# Nanobody variants against a Siphonobacter DUF4907 domain-containing protein

Target, the DUF4907 domain-containing protein: MFRKRWVWFLFIIGLVAVSFYFWKSRSSSYEVSVFKTDIGWGYQISNQGKPYIRQPMIPGIDGEKGFKDAEQAEAAGKLVLHKIENQEFPPSLTVEELKELGVEIP

Starting nanobody, numbered sequentially: QLQLVESGGGLVQAGGSMRLSCAASGSTGPSISGWHRQAPGKQRELVAAIYDDRLNYDDSVKGRFTISRDNTKNTVYLQMNSLKVEDTAVYYCARRVFSSRGSTLYWGQGTQVTVSS

Structure prediction before any mutation:
């Protein structure tokens, strides 16, 4: 019979705390930002503050044209983020998805 | 696996209003919900879509149509006001569901909307 049951409780509490800490630190922190270039607007996906995806132009069209404005670039970036969070590979966008979002296709 | 059922179509006079409903059966993840229409002899066109907080409307219906959703009923609505004869079409609801296997676009069977002068 263990006389030191409080030592056992402290050990369990420590395991739970360590497990929670590792769970929290392994959580991804994806963020969307937008940026302007000479060809229009683009979006960037960052993971824990570090660049992960940088897309300066509208994907899936002929030519190098950026998004018309920051709002359309952000909408596209949010959909990419959504695909990443649902583990869709690749997290690429189609022209049809862009049209559904109201992104203007030149 | 996902089934969409439209309702609310029918005959209405020009200038009138109508609300379409699209009930989904089955479990769905995050999605883009929308309404498309196909007039006789024309290609199917997007009318309105909703994704999270973002709404998108075709220019021909802006200010007249409103898309909305009720997540508790898993139902998407299209409120159509100031209807015109050129709005006559079969209206289809659609839902694009995202998963690790890619996206899948589901369609309803369609409901006829006829606008008479």
């Amino acid at each position: 019979m263990f006389r030191k049951r409080w030592v056992w409780f402290l050990f369990i509490i420590g395991l739970v705390a360590v497990s929670f800490y590792f769970w929290k630190s392994r959580s991804s922190s994806y963020e969307v930002s937008v940026f302007k270039t000479d060809i229009g607007w683009g979006y960037q996906i960052s993971n824990q503050g570090k660049p992960y995806i940088r897309q300066p132009m509208i994907p899936g069209i002929d030519g190098e044209k950026g998004f018309k404005d920051a709002e359309q670039a952000e909408a596209a970036g949010k959909l990419v983020l959504h695909k990443i969070e649902n583990q869709e590979f690749p997290p690429s966008l189609t022209v049809e998805e862009l049209k559904e979002l109201g992104v203007e296709i030149p | 696996q996902l089934q969409l059922v439209e309702s609310g179509g029918g005959l209405v006079q020009a200038g009138g209003s109508m609300r379409l409903s699209c009930a989904a059966s089955g479990s769905t993840g995050p999605s883009i919900s929308g309404w498309h229409r196909q007039a006789p002899g024309k290609q199917r066109e997007l009318v309105a879509a909703i994704y999270d907080d973002r709404l998108n409307y075709d220019d021909s219906v802006k200010g007249r149509f409103t898309i909305s959703r009720d997540n508790t009923k898993n139902t998407v609505y299209l409120q159509m006001n100031s209807l015109k004869v050129e709005d006559t079409a079969v209206y289809y609801c659609a839902r694009r569901v995202f998963s690790s296997r890619g996206s899948t676009l589901y369609w309803g069977q369609g409901t006829q909307v006829t606008v008479s002068s």

All structures and effects on binding described here were computed by a prediction model, not measured in experiments.

## Trial 1: I32Y

The binder's I32, in CDR1, rested against target E100. Swapping it for tyrosine was predicted to destabilize the complex severely, so the starting design remained the incumbent. No reliable pose emerged, possibly because the ring needed more room than the site offered.

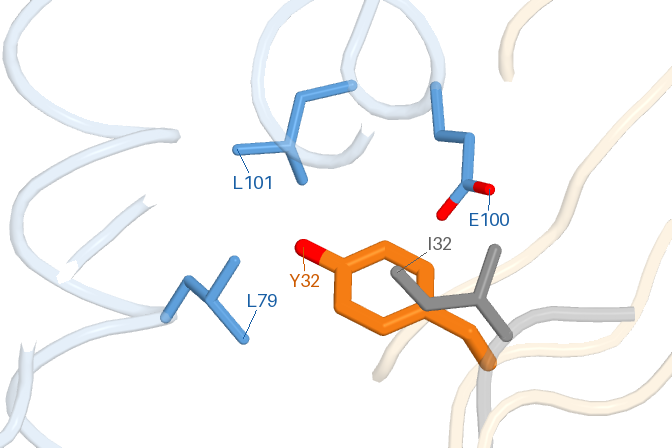
I32Y near target L79, E100 and L101, with the old side chain gray, the new one orange and target residues blue. Dashes in these pictures mark polar contacts in a single prediction; some don't hold up in repeat predictions, and the text doesn't count them.

## Trial 2: Y51N

In CDR2, Y51 lay against target L79 and L101. Predicted binding was far weaker with asparagine. The variant could not be placed with confidence; a small polar amide was probably a poor partner for these leucines.

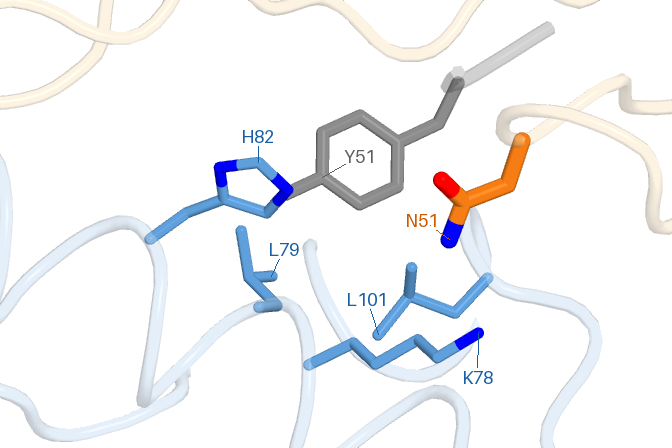
Y51N beside target K78, L79, H82 and L101.

## Trial 3: S99D

S99 of CDR3 only grazed target N86 and E88. Aspartate was predicted to be harmless but no help, and was not kept. It stayed just as peripheral, which may explain why the added charge mattered so little.

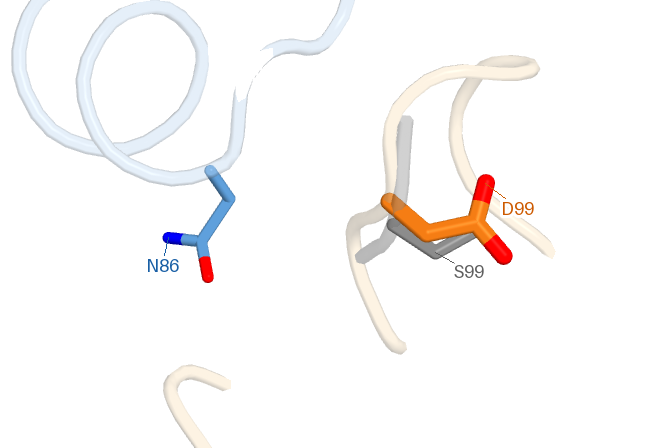
S99D with target N86.

## Trial 4: F98P

The ring of binder F98, in CDR3, leaned on target L79 and K83. With proline, predicted affinity fell. There was no dependable pose to inspect, but lost aromatic surface or a constrained loop backbone could have been responsible.

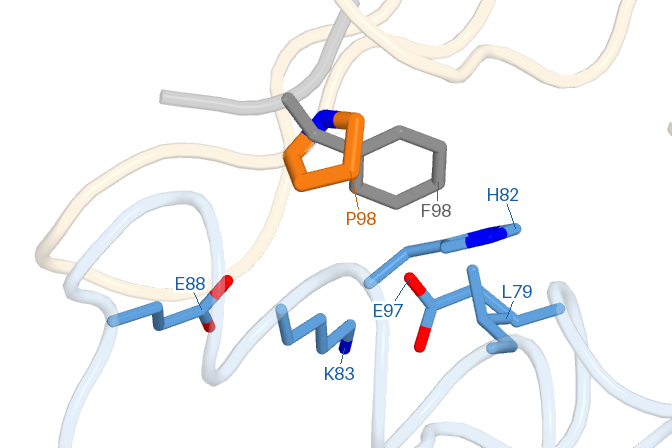
F98P among target L79, H82, K83, E88 and E97.

## Trial 5: F98W

The same phenylalanine, against target L79 and K83, became tryptophan. Predicted binding was essentially unchanged, and the incumbent kept F98. The larger ring retained those partners and also reached H82 and N86, suggesting that phenylalanine already supplied the useful packing.

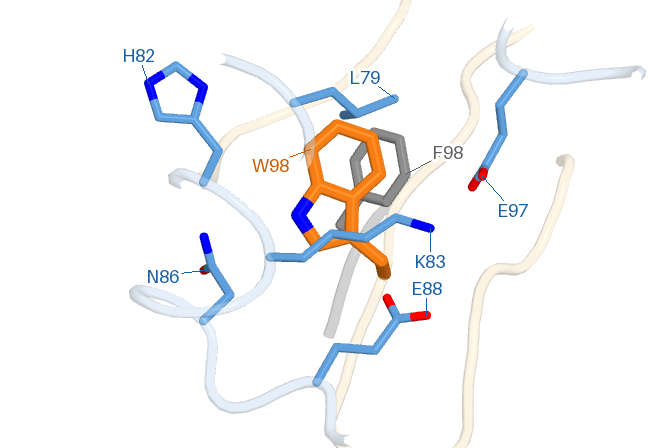
F98W among target L79, H82, K83, N86, E88 and E97.

## Trial 6: R54D

R54 in CDR2 formed a salt bridge with target E71, lay along A75 and L101, and hydrogen-bonded to the L101 backbone. The swap to aspartate was predicted to be very harmful. Its pose was uncertain, but aspartate was likely too short to cover this patch and may have been repelled by E71.

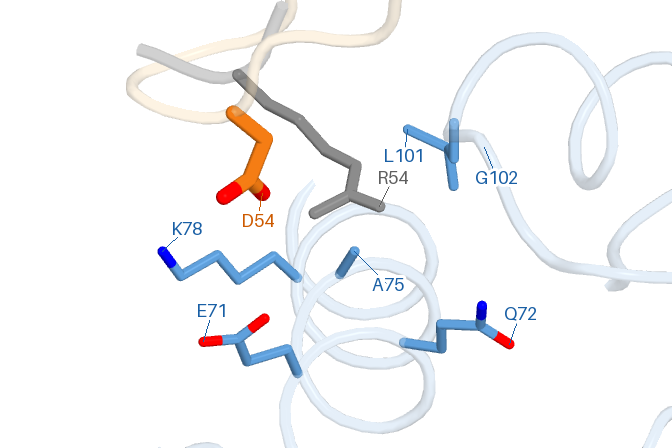
R54D facing target E71, Q72, A75, K78, L101 and G102.

## Trial 7: S99T

Threonine replaced binder S99, at the fringe of target N86 and E88. Predicted affinity held level, and serine stayed. The new side chain merely brushed E88, so its extra methyl group apparently had little to engage.

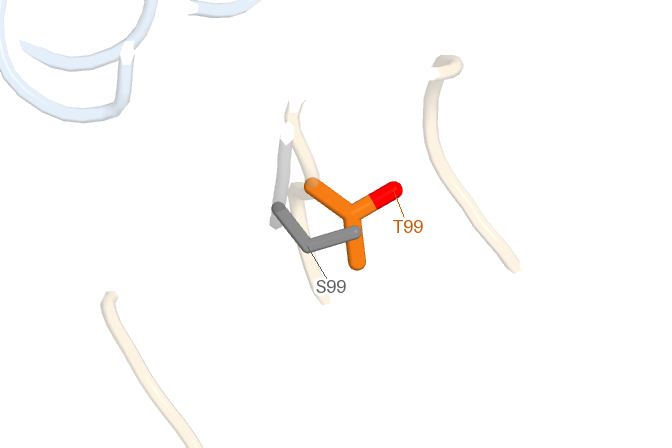
S99T, with no target residue close enough to draw.

## Trial 8: A49N

A49 of CDR2 made only glancing contact with target E100. Asparagine was predicted neither to stabilize nor to destabilize the complex, leaving the incumbent in place. It added a hydrogen bond to the E100 backbone, perhaps offset by the cost of stripping water from the amide.

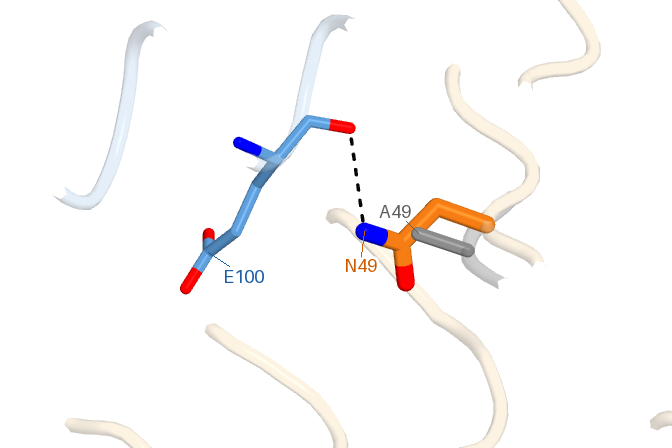
A49N next to target E100.

## Trial 9: Y51L

Leucine took the place of binder Y51, which touched target L79 and L101. Predicted affinity rose sharply, and this variant became the incumbent.

L51 sat against target H82 and L101. Elsewhere, binder D52 gained a hydrogen bond to H82, and binder S103 bonded to target E88 through backbone and side chain, while binder R96 lost its packing against target E100. A compact hydrophobic residue plausibly suited the nonpolar patch while letting the surrounding loops settle more favorably.

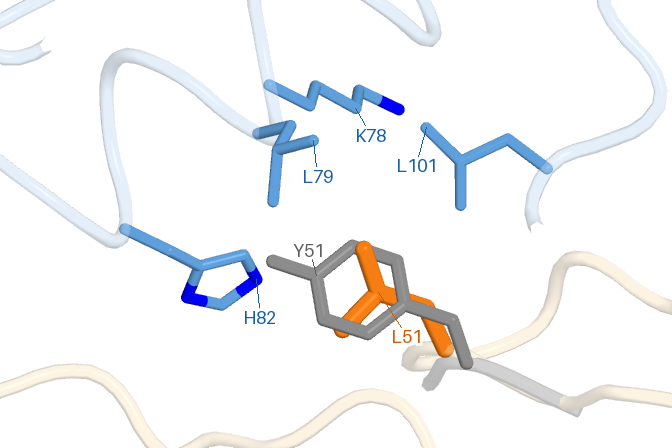
Y51L beside target K78, L79, H82 and L101.

## Trial 10: R54T

With L51 carried forward, threonine replaced binder R54, the partner of target E71, A75 and L101. Predicted binding was much weaker. T54 hydrogen-bonded to target K78 instead, and binder N56 and S103 lost their bonds to the target's K99 backbone and E88, respectively. New packing by binder I32, L51 and D52 apparently could not compensate for the shorter reach at position 54.

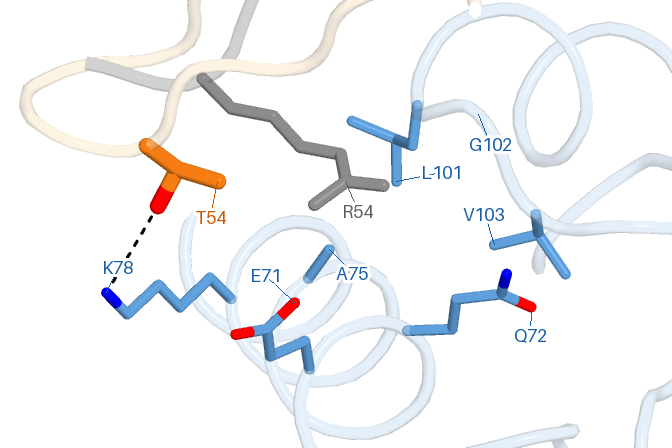
R54T facing target E71, Q72, A75, K78, L101, G102 and V103.

## Trial 11: D52L

The incumbent's D52, in CDR2, was hydrogen-bonded to target H82. Leucine there was predicted to destabilize the complex greatly. It scarcely reached H82, and contacts shifted elsewhere: binder F98 traded target H82 for E97, and binder I32 slipped off target L79. The histidine seemed to need a polar partner at this position.

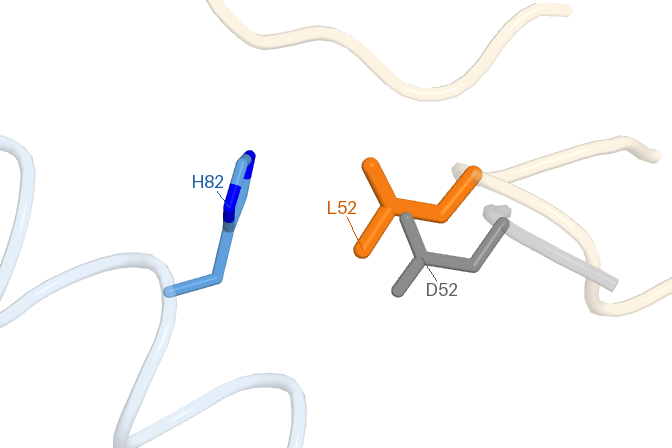
D52L with target H82.

## Trial 12: S103N

S103 in CDR3 hydrogen-bonded to target E88 and E97, and its backbone also bonded to E88. The swap to asparagine was predicted to be harmful. N103 still bonded to both glutamates and pressed against E88, but the backbone bond disappeared, as did the contact between binder I32 and target L79. The longer side chain may have held the loop away.

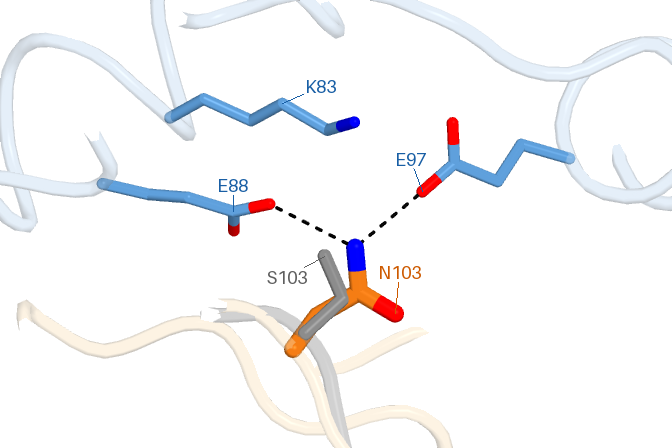
S103N near target K83, E88 and E97.

## Trial 13: I32R

Binder I32, now touching target L79 as well as E100, became arginine. Predicted affinity fell steeply, and the model offered no trustworthy arrangement. Despite the nearby acidic residues, arginine, like tyrosine, was probably too large for this spot.

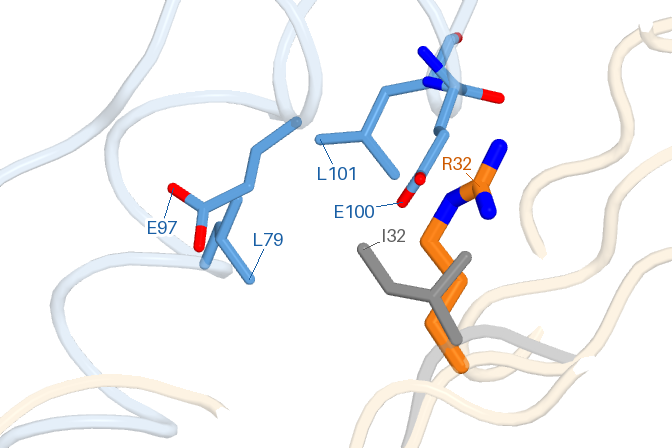
I32R laid onto the incumbent's pose, with target L79, E97, E100 and L101.

## Trial 14: P30V

P30 of CDR1 rested on target H82. Valine was predicted to be harmless, with no advantage to carry forward. It kept the same contact, suggesting that either small nonpolar side chain could serve.

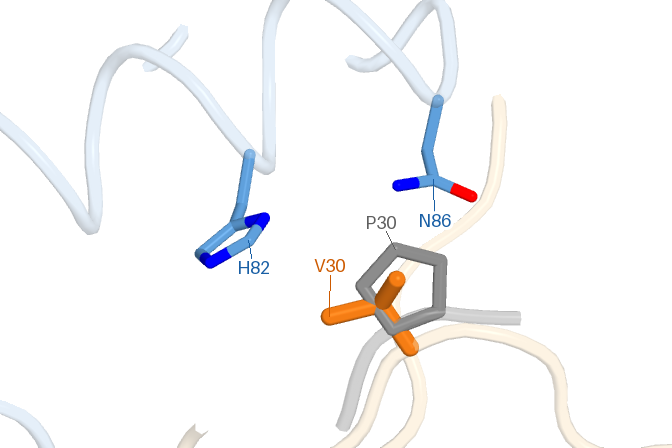
P30V beside target H82 and N86.

## Trial 15: G102Y

The binder's G102, in CDR3, lay just within reach of target E88. Tyrosine made predicted binding far weaker. No convincing pose was obtained; the loop may have needed glycine's backbone freedom or lacked space for a ring.

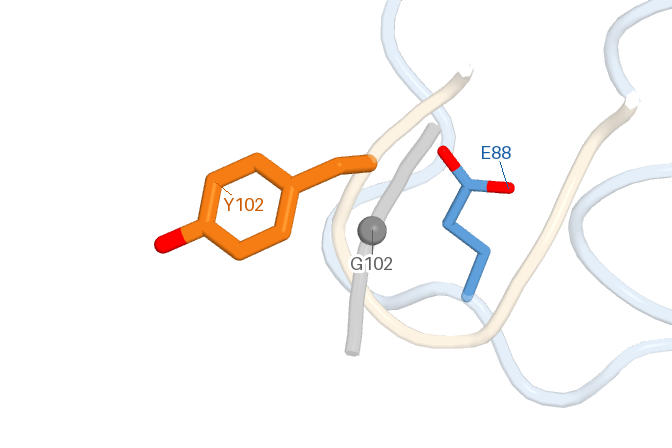
Binder G102Y near target E88.

## Trial 16: R96N

R96 of CDR3 lay against target E97 and formed a salt bridge with E100. Shortening it to asparagine was predicted to be highly harmful. N96 hydrogen-bonded to E97, and binder A49 gained packing against E100, but the salt bridge was gone. A short neutral amide likely could not replace a long positive side chain at this acidic patch.

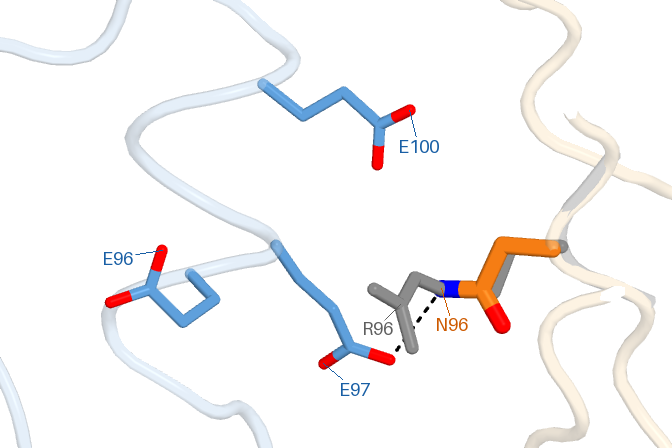
R96N facing target E96, E97 and E100.

## Trial 17: R54Y

Tyrosine replaced binder R54, which paired with target E71, touched A75 and L101, and bonded to the L101 backbone. The swap was predicted to stabilize the complex, and the variant became the incumbent.

Y54 spread across target E71, Q72, A75 and L101 and preserved the backbone hydrogen bond. Binder L51 shifted from target H82 to L79, binder D52 gained packing against H82, and binder N56 lost contacts with target K99 and G102. Set beside aspartate and threonine, tyrosine suggested that reach, packing and the bond to L101 mattered more than positive charge.

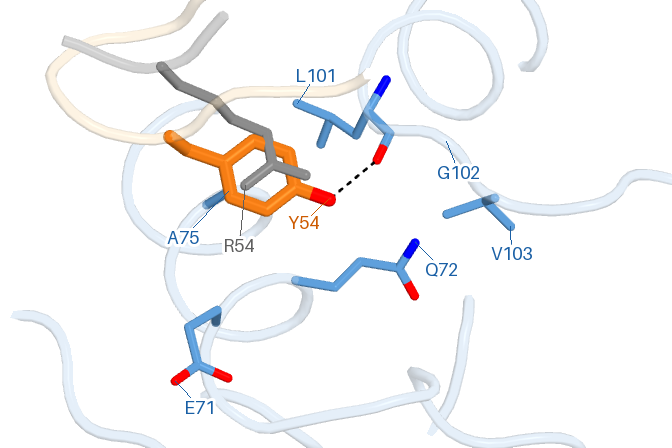
R54Y facing target E71, Q72, A75, L101, G102 and V103.

## The best design and what the target favors

The best design carried Y51L+R54Y. Its predicted binding was far stronger than that of the starting nanobody, and its interface was modelled with confidence.

Final sequence: QLQLVESGGGLVQAGGSMRLSCAASGSTGPSISGWHRQAPGKQRELVAAILDDYLNYDDSVKGRFTISRDNTKNTVYLQMNSLKVEDTAVYYCARRVFSSRGSTLYWGQGTQVTVSS

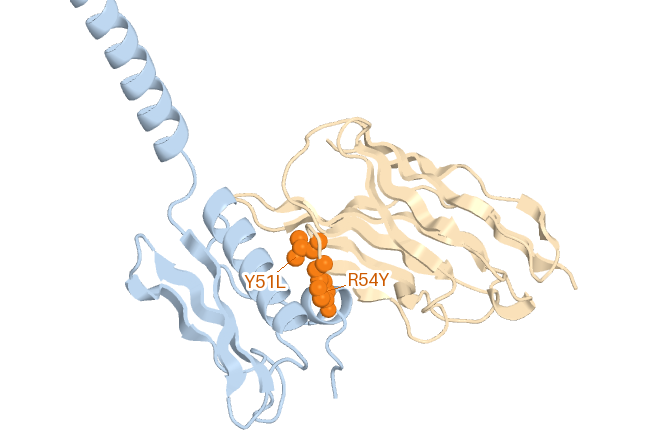
The whole final complex, with the target pale blue, the binder pale orange and the side chains of Y51L+R54Y as orange spheres.

In CDR2, the predictions favored a compact hydrophobic leucine at 51 near target L79, a hydrogen-bonding aspartate at 52 for target H82, and a large side chain at 54 able to cover target A75 and L101 and bond to the latter's backbone. Tyrosine did this best among those tried. In CDR1, they favored the moderate bulk of isoleucine at 32.

In CDR3, they favored a positive arginine at 96 against target E97 and E100, an aromatic ring at 98 over target L79 and K83, and glycine at 102 and serine at 103 beside target E88. Binder positions 30, 49 and 99 tolerated the swaps tried, and extra contacts alone did not ensure stronger predicted binding.

The predictions argued against bulky residues at binder positions 32 and 102, a small polar residue at 51, a nonpolar one at 52, short side chains at 54 and 96, proline at 98, and a longer side chain at 103.